User: The target is the AraC-type arabinose-binding/dimerisation domain-containing protein from Mycobacteriales.

Target sequence: MEGRERDLDSNLVALPPDGGIGMHTGPDLDVLVHVLSGSGQLSTEEGIINLHPGALLWLPRRSRRQFTAGPEGLQYLTVHQRRQALALEPAVPQGS

Starting nanobody, numbered sequentially along the chain: EVQLVESGGGLVQPGGSLRLSCTASGMILSNYTTGWYRQAPGNQRELAATINNDGSIKYADSVKGRFTISRDKNTVYLQMNSLKPEDTAVYYCHLLEISSADYVDQYWGQGTQVTVSS

Predicted structure:
């Protein structure tokens, strides 16, 4: 354990065959997307990107995106900056 | 924690109808995709119908025109008409919620058996 909070958060998403995530606005954080397996499409404001293993993409903060999984499903990793709470009193990991 | 409770399955004759229901508990419904998947013995789980978070609806080709998906607050329905023996399967309710940090939480129901047989 390093003794400091991590700077990045990651999430593994596994979409079922022919499933998806409808068009939505992303978080107020830039998001890196890395496709691990399966197939699908990513629809953005700028067009459609075919997804295949190894694809690496950058989704700008607050951009709109839609994921559609292919017949074998779609697994991808998201990585973004660790989101601090938008609180009036930000937590300080080490006080004093 | 979100729990999905399915009901409405059963035995029906070919040409008959069934209405499946799936009620979500413990959830605030703002940005989610929901629907029904089905799995027959020896087959992989496949999509039957979904309602995406943007309201758009998708059906598998094999059920198009016979099945109708709809939702009301915390319940999603699948109206299945003109049922055929090949519709026999366990039907699973699926819900996918997108959090504010683009985290994705997925939930599956326990499944409800639909059997179409004379």
């Amino acid at each position: 354990m390093e003794g400091r909070e991590r700077d990045l958060d990651s999430n593994l998403v596994a979409l079922p065959p022919d499933g998806g995530i409808g068009m939505h606005t992303g978080p107020d954080l830039d998001v890196l997307v890395h496709v691990l397996s399966g197939s699908g499409q990513l629809s953005t404001e700028e067009g459609i990107i075919n997804l295949h293993p190894g694809a690496l993409l950058w989704l700008p903060r607050r951009s709109r995106r839609q994921f559609t999984a292919g017949p074998e499903g779609l697994q991808y990793l998201t990585v973004h900056q660790r989101r601090q709470a938008l609180a009036l009193e930000p937590a300080v990991p080490q006080g004093s | 924690e979100v729990q999905l409770v399915e009901s409405g399955g059963g035995l029906v004759q070919p040409g008959g109808s069934l209405r499946l229901s799936c009620t979500a508990s413990g959830m605030i419904l703002s940005n989610y995709t929901t629907g029904w998947y089905r799995q027959a013995p020896g087959n992989q789980r496949e999509l039957a119908a979904t309602i995406n978070n943007d309201g758009s609806i998708k059906y598998a080709d094999s059920v198009k025109g016979r099945f109708t998906i709809s939702r009301d607050k915390n319940t999603v329905y699948l109206q299945m008409n003109s049922l055929k023996p090949e519709d026999t399967a366990v039907y699973y309710c699926h819900l996918l919620e997108i959090s504010s940090a683009d985290y994705v939480d997925q939930y599956w129901g326990q499944g409800t058996q639909v059997t179409v047989s004379s």

Model: All structures and effects described here come from computation, not from experimental measurement.

User: What happens if the binder's Asp54 goes to Ser and Ala101 to Ser?

Model: The design is predicted to bind much more weakly. In CDR2, position 54 only grazes the target's Gly22 and Met23 either way. In CDR3, Ser101 loses alanine's light contact with the target's Pro27, His80 and Arg83, and the binder's Tyr103 stops packing on His80. These small losses hardly explain so large a drop. The starting design stays.

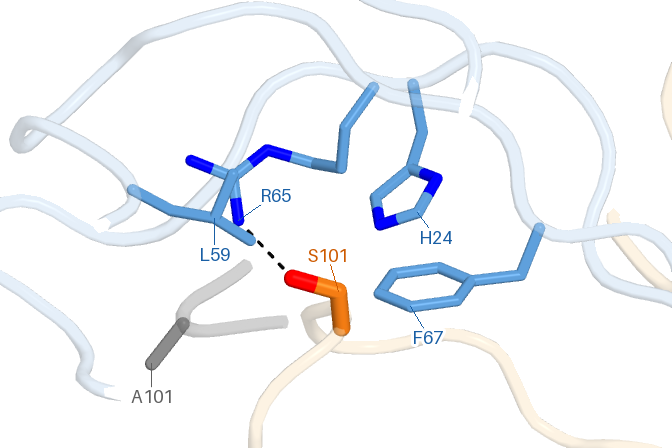
Ala101 to Ser, with the old binder overlaid on the new pose, near the target's His24, Arg65 and Phe67 (old side chain gray, new orange, target blue). Only one of the repeated predictions is pictured each time, with dashes for its possible hydrogen bonds; a bond that most other predictions lack is treated as absent in the text.

User: What about Ala101 to Leu, Tyr103 to Arg and Gln106 to Asn, all in CDR3?

Model: Predicted binding is improved, and this becomes the best design so far. The longer Leu101 packs against the target's Arg83. Arg103 keeps tyrosine's packing on the target's Asn11, though not on His80, and its charge may suit the nearby Asp9. Asn106 preserves a hydrogen bond to the target's Ala14 backbone. The binder's Asp54 also takes over from Asn53 in bonding to the target's Met23 backbone. No single change can be credited.

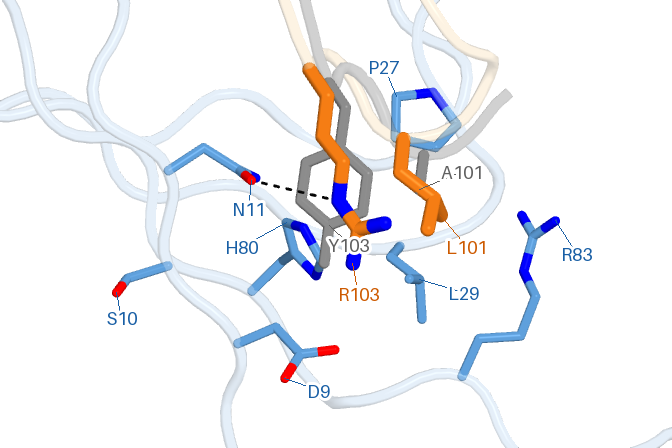
Ala101 to Leu and Tyr103 to Arg, with the target's Asp9, Asn11, His80 and Arg83.

User: With those in place, what do Leu29 to Phe and Asn52 to Phe do?

Model: This design is predicted to bind more tightly, so both changes carry forward. The binder's position 29, in CDR1, has no lasting target contact before or after. In CDR2, Asn52 lay against the target's Gly22, whereas Phe52 rests on Gly20. Glycines leave the backbone exposed, which plausibly suits a flat ring. The binder's Tyr37 also gains packing on the target's Pro17.

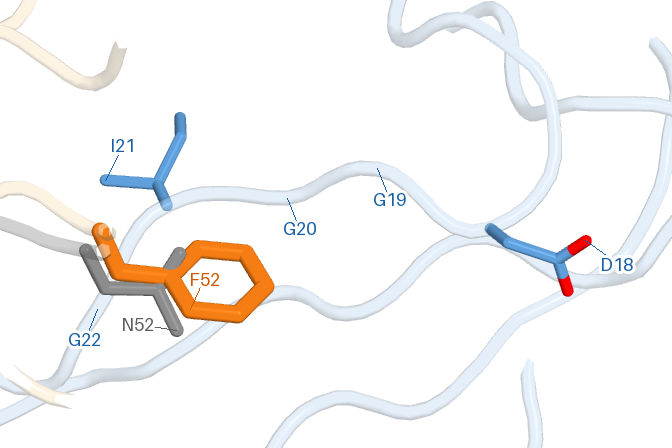
Asn52 to Phe beside the target's Gly19, Gly20 and Gly22.

User: How does the design fare with Asn53 to His, His94 to Phe and Ser100 to Val?

Model: It is predicted to bind far worse, and the changes are dropped. No reliable pose emerges, so only the old contacts are known. Asn53 packed on the target's Gly22 and hydrogen-bonded to its backbone, His94 lay against the target's Pro16, and Ser100 brushed its Pro27. Any of these could be involved.

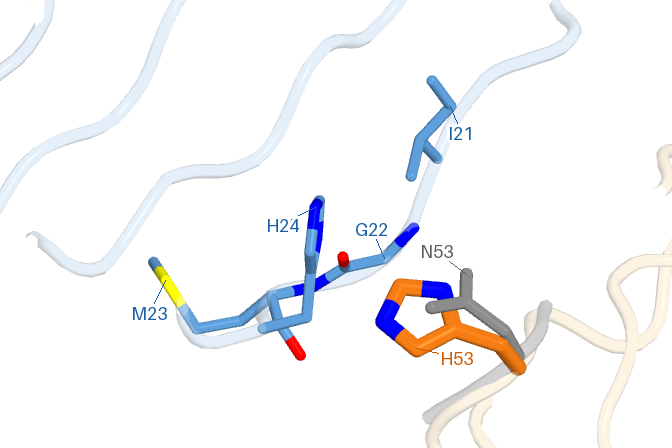
Asn53 to His, overlaid on the earlier pose, near the target's Gly22 and Met23.

User: And Phe52 to Leu, Ser100 to Tyr and Leu101 to Met?

Model: Predicted binding is essentially unchanged, so the best design so far stays. Leu52 covers the target's Gly20 and also Gly22, suggesting that a ring is not essential. Tyr100 finds no steady partner. Where leucine sat loosely, flexible Met101 packs on the target's Leu29 and His80, and its backbone bonds to Asn11 and His80. Possibly offsetting this, the binder's Asp102 loses its hydrogen bond to the target's His24, and Arg103 its packing on Asn11.

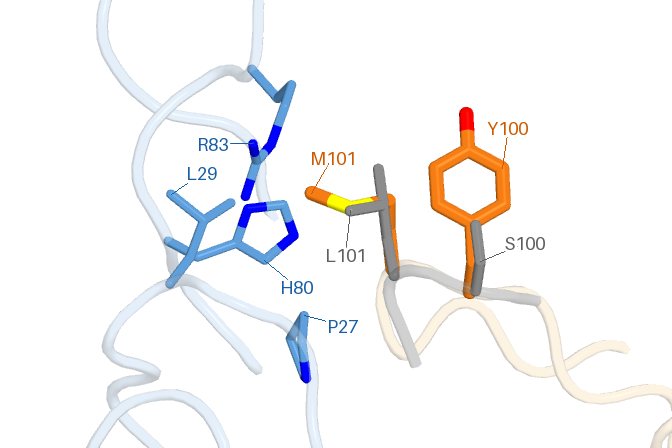
Leu101 to Met and Ser100 to Tyr, with the target's Pro27, Leu29 and His80.

User: What comes of Asn53 to His with Val104 to Gln?

Model: Predicted binding is sharply reduced, with no trustworthy pose, and neither change is kept. Besides replacing the amide that bonds to the target's Gly22, this puts a polar side chain where Val104 packed on the target's Val13. Glutamine may suit that hydrophobic contact poorly.

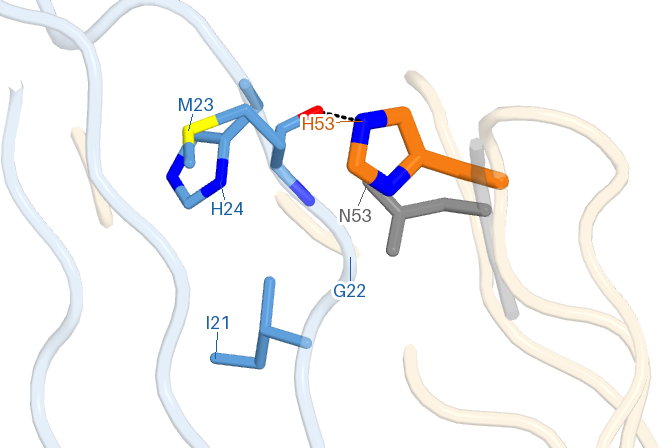
Asn53 to His beside the target's Ile21, Gly22 and Met23.

User: Suppose Phe52 goes to Glu, Asp54 to Leu and Ser100 to Gly?

Model: Much weaker binding is predicted, and the design is set aside. The pose shifts. Charged Glu52 gives up the packing on the target's Gly20 and only skims Gly22 and Gln66. Leu54 has no polar side chain to reproduce aspartate's bond to the target's Met23 backbone, and Gly100 makes no steady contact. A looser CDR2 is a likely cause.

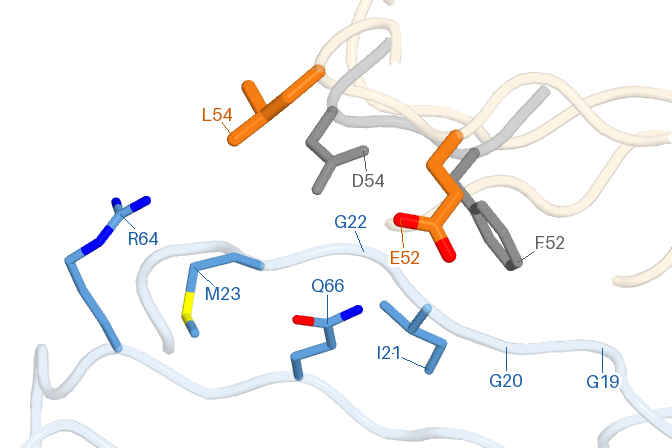
Phe52 to Glu and Asp54 to Leu, near the target's Gly20, Gly22, Met23 and Gln66.

User: How about Asn53 to His, Asp102 to Glu and Arg103 to Tyr?

Model: The design is predicted to bind worse and is not kept. Glu102 retains aspartate's contacts with the target's His24 and Pro27 and its salt bridge to Arg65, adding a backbone bond to Asn11. Tyr103 packs on the target's Asn11 and His80, but lacks arginine's salt bridge to Asp9 and bond to the Ser10 backbone. His53 and the neighboring Asp54 both lose hold of the target. The losses at 53, 54 and 103 seem the likelier causes.

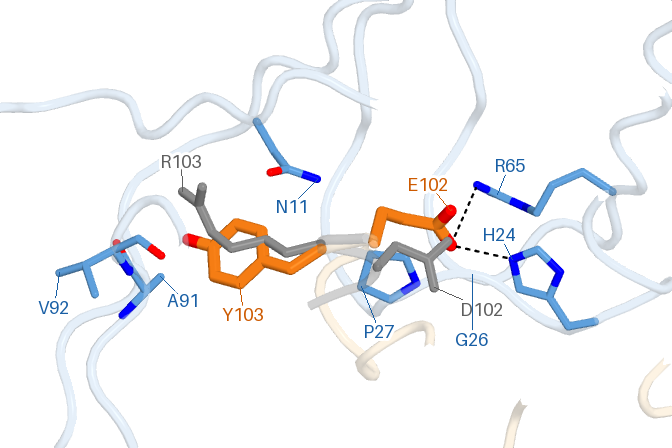
Asp102 to Glu and Arg103 to Tyr, with the target's Asn11, His24, Pro27 and Arg65.

User: What follows from Asp54 to Asn, Leu101 to Phe and Asn106 to His?

Model: Predicted binding is greatly reduced, so these are discarded. Phe101 packs more fully than leucine on the target's Pro27, Leu29 and His80, and His106 keeps the bond to its Ala14. However, Asn54 loses the bond to the target's Met23 backbone, and the binder's Asp102 comes off Pro27. Extra packing does not ensure a gain, though the contacts only partly explain this fall.

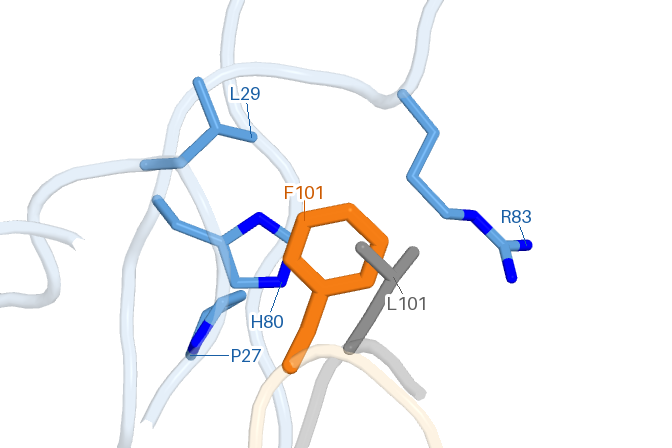
Leu101 to Phe among the target's Pro27, Leu29 and His80.

User: And Thr33 to Glu, Ser100 to Lys and Val104 to Leu?

Model: This design is predicted to bind much more weakly and goes no further. Threonine in CDR1 only grazed the target's Gly20, while Glu33 packs on Ile21 and bonds to the Gly22 backbone. Leu104 reaches the target's Ile21 as well as Val13, and Lys100 still just brushes Pro27. Yet the binder's Asp54 loses the target's Gly22 and Met23, and Arg103 its packing on Asn11. The new contacts may come at the expense of existing ones.

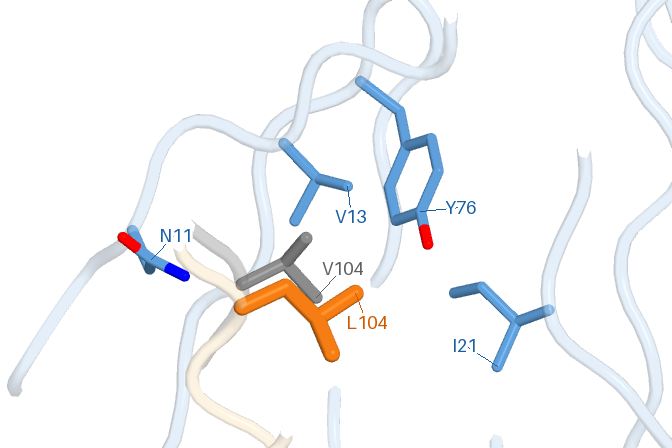
Val104 to Leu beside the target's Val13 and Ile21.

User: What if Val104 to Leu is paired with Asn53 to Arg?

Model: The pair is predicted to bind far worse and is dropped. No dependable pose is found. Leu104 allowed one in the previous design, so suspicion leans toward Arg53, which is long and charged where a compact amide met the target's Gly22 backbone.

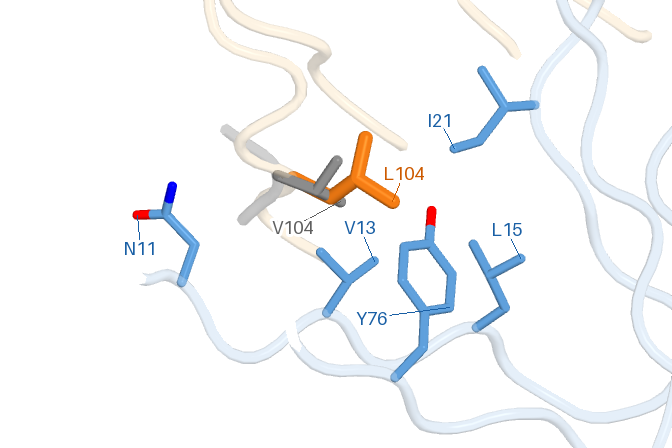
Val104 to Leu near the target's Val13, Leu15 and Ile21.

User: What do Phe52 to Leu, Asn53 to Ala and Asp54 to Asn do together?

Model: Predicted binding falls steeply, leaving the best design so far in place. The pose moves, taking Leu52 from the target's Gly20 region to Pro16, while Ala53 and Asn54 lose the contacts with its Gly22 and Met23. Since Leu52 was tolerated earlier, the lost backbone bonds from 53 and 54 are the more probable cause.

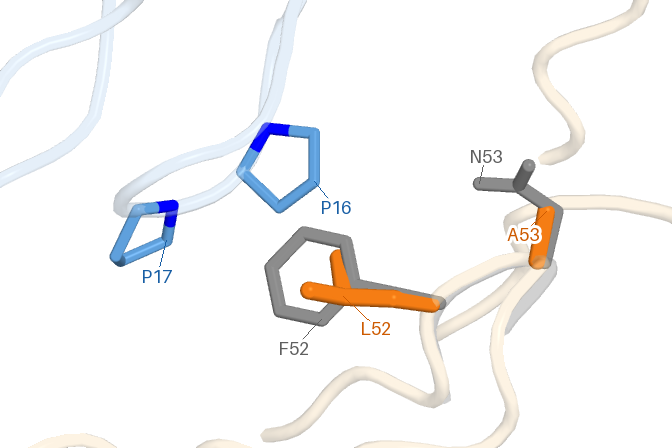
Phe52 to Leu and Asn53 to Ala, with the old binder overlaid on the new pose, near the target's Pro16 and Pro17.

User: How do Phe52 to Thr, Leu101 to Gly and Arg103 to Tyr fare?

Model: Predicted binding is reduced, and none is kept. The smaller Thr52 only skims the target's Gly20 and Gly22. Gly101, like leucine, makes just light contact around the target's Pro27. Tyr103 still packs on the target's Asn11 but gives up the bonds to Asp9 and Ser10. Less coverage and a lost charge pair could both contribute.

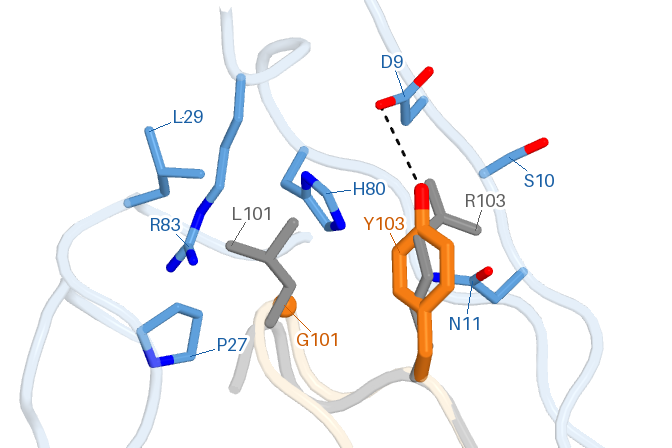
Arg103 to Tyr and Leu101 to Gly, with the target's Asp9, Asn11, Pro27 and Arg83.

User: And Phe52 to Lys, Ser100 to Tyr and Asp102 to Ser?

Model: The design is predicted to bind far more weakly, has no credible pose, and is set aside. Lysine puts a charge where the ring covered the target's Gly20, and serine cannot form aspartate's salt bridge with the target's Arg65. Tyr100 appeared earlier without a net penalty, so it is less suspect.

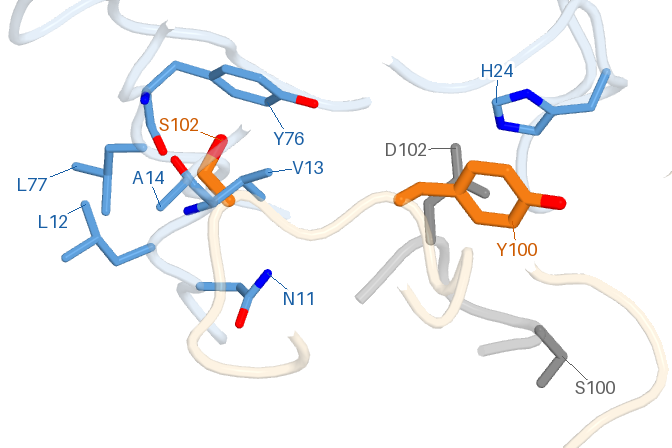
Asp102 to Ser and Ser100 to Tyr, overlaid on the earlier pose, near the target's Asn11, Val13 and His24.

User: What happens with Thr33 to Ser, Arg103 to Leu and Val104 to Phe?

Model: Much worse binding is predicted, so the changes are left behind. Ser33 grazes the target's Gly20 as threonine did. Leu103 loses arginine's contacts with the target's Asp9, Ser10 and Asn11, a polar stretch that may offer leucine little. Phe104 no longer packs on the target's Val13, perhaps because the ring is too bulky.

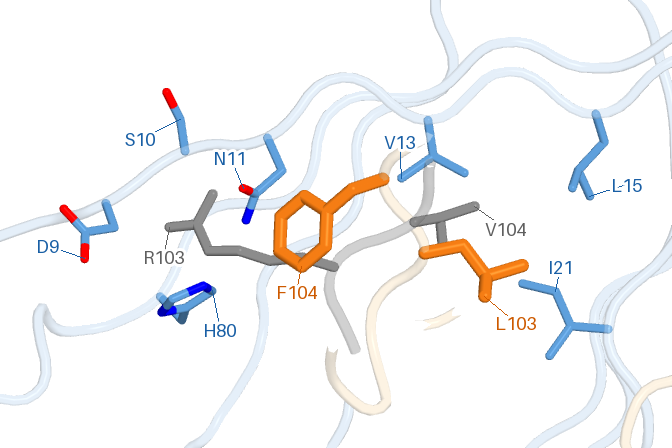
Val104 to Phe and Arg103 to Leu, with the target's Asp9, Asn11 and Val13.

User: What about Asn53 to Ser, Asp54 to Leu and Asp102 to Trp?

Model: Predicted binding is heavily reduced, and this design is dropped too. Its pose is too uncertain to read. It replaces both CDR2 side chains that bonded to the target's Gly22 and Met23, and puts a large neutral ring where a carboxylate paired with the target's Arg65.

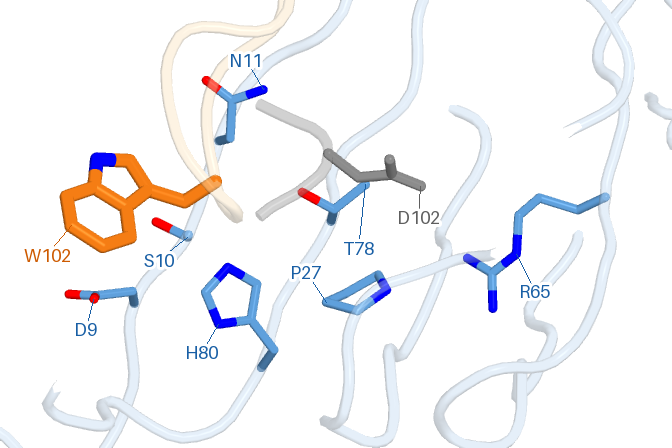
Asp102 to Trp, overlaid on the earlier pose, near the target's Asn11, Pro27, Arg65 and His80.

User: And Asn53 to Phe, Asp54 to Phe and Arg103 to Ile?

Model: This combination is predicted to bind far worse and is not carried forward. Again no pose is reliable. These hydrophobic side chains cannot supply the former hydrogen bonds to the target's Gly22, Met23 and Ser10, or the salt bridge to its Asp9, which may explain the result.

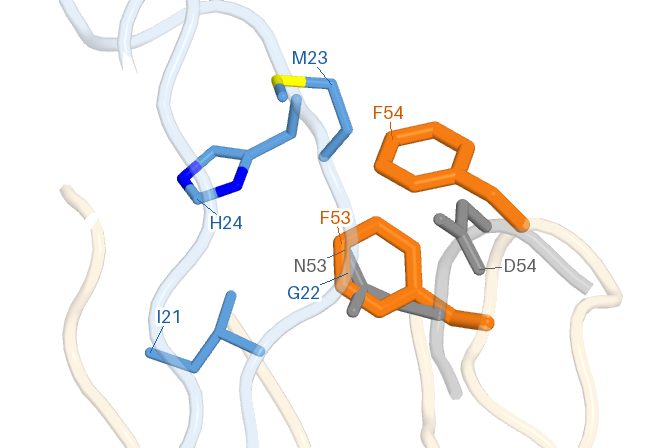
Asp54 to Phe and Asn53 to Phe beside the target's Gly22 and Met23.

User: How does the design do with Asn31 to Ile, Ile98 to Leu and Ser100 to Glu?

Model: It is predicted to bind better and becomes the best design so far. Leu98, in CDR3, packs on the target's His24, where isoleucine packed on Ile21. Neither Ile31 nor Glu100 has a steady target contact. The binder's Phe52, Asn53 and Leu101 gain contacts with the target's Gly22, Met23 and Asn11, respectively. Meanwhile Asp102 loses its bond to the target's His24, Tyr37 its packing on Pro17, and Arg103 its packing on Asn11. The loops may settle more favorably, but no one change is isolated.

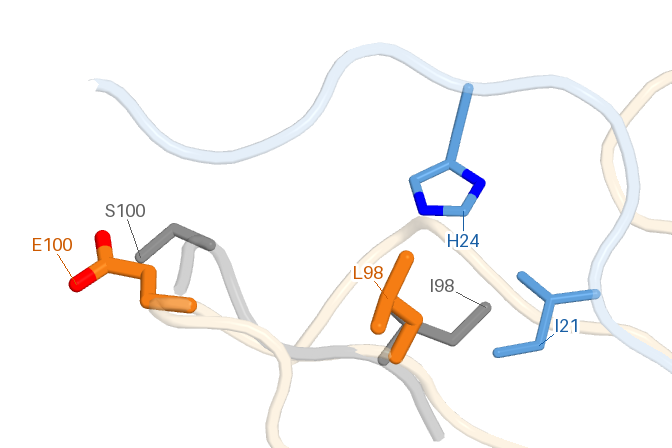
Ile98 to Leu and Ser100 to Glu, with the target's Ile21 and His24.

User: Which design is best overall?

Model: That one, which has a confidently modelled interface and is predicted to bind much more tightly than the start. It carries Phe29, Ile31, Phe52, Leu98, Glu100, Leu101, Arg103 and Asn106.

Final sequence: EVQLVESGGGLVQPGGSLRLSCTASGMIFSIYTTGWYRQAPGNQRELAATIFNDGSIKYADSVKGRFTISRDKNTVYLQMNSLKPEDTAVYYCHLLELSELDRVDNYWGQGTQVTVSS

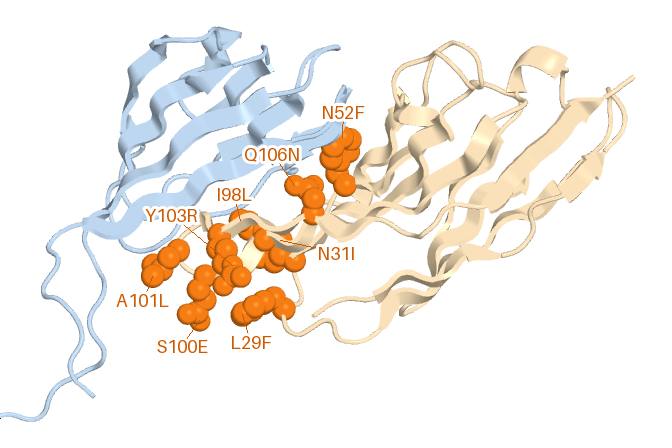
The final complex, with the target pale blue, the binder pale orange and the changed side chains as orange spheres.

User: What does this target want from a binder?

Model: The predictions favor a CDR2 that fits the target's exposed backbone from Gly19 to Met23, with a sizeable hydrophobic residue at 52, such as Phe or Leu, and Asn53 and Asp54 supplying hydrogen bonds. The binder's Tyr37, His94 and Trp108 pack on the target's Pro16, while Leu47 and Lys58 meet its Asp18.

In CDR3, they favor Leu98 against the target's His24, Leu or Met at 101 by His80, an acidic residue at 102 by Pro27, compact Val104 on Val13, and a hydrogen-bonding side chain at 106 for the Ala14 backbone. Arg is preferred at 103, although neither its salt bridge nor that of Asp102 persists in the final model.

The predictions argue against replacing Asn53, Asp54 or Val104, putting a charge at 52, or trading existing backbone bonds for extra bulk. Because every design combines changes, these preferences for individual positions remain inferences.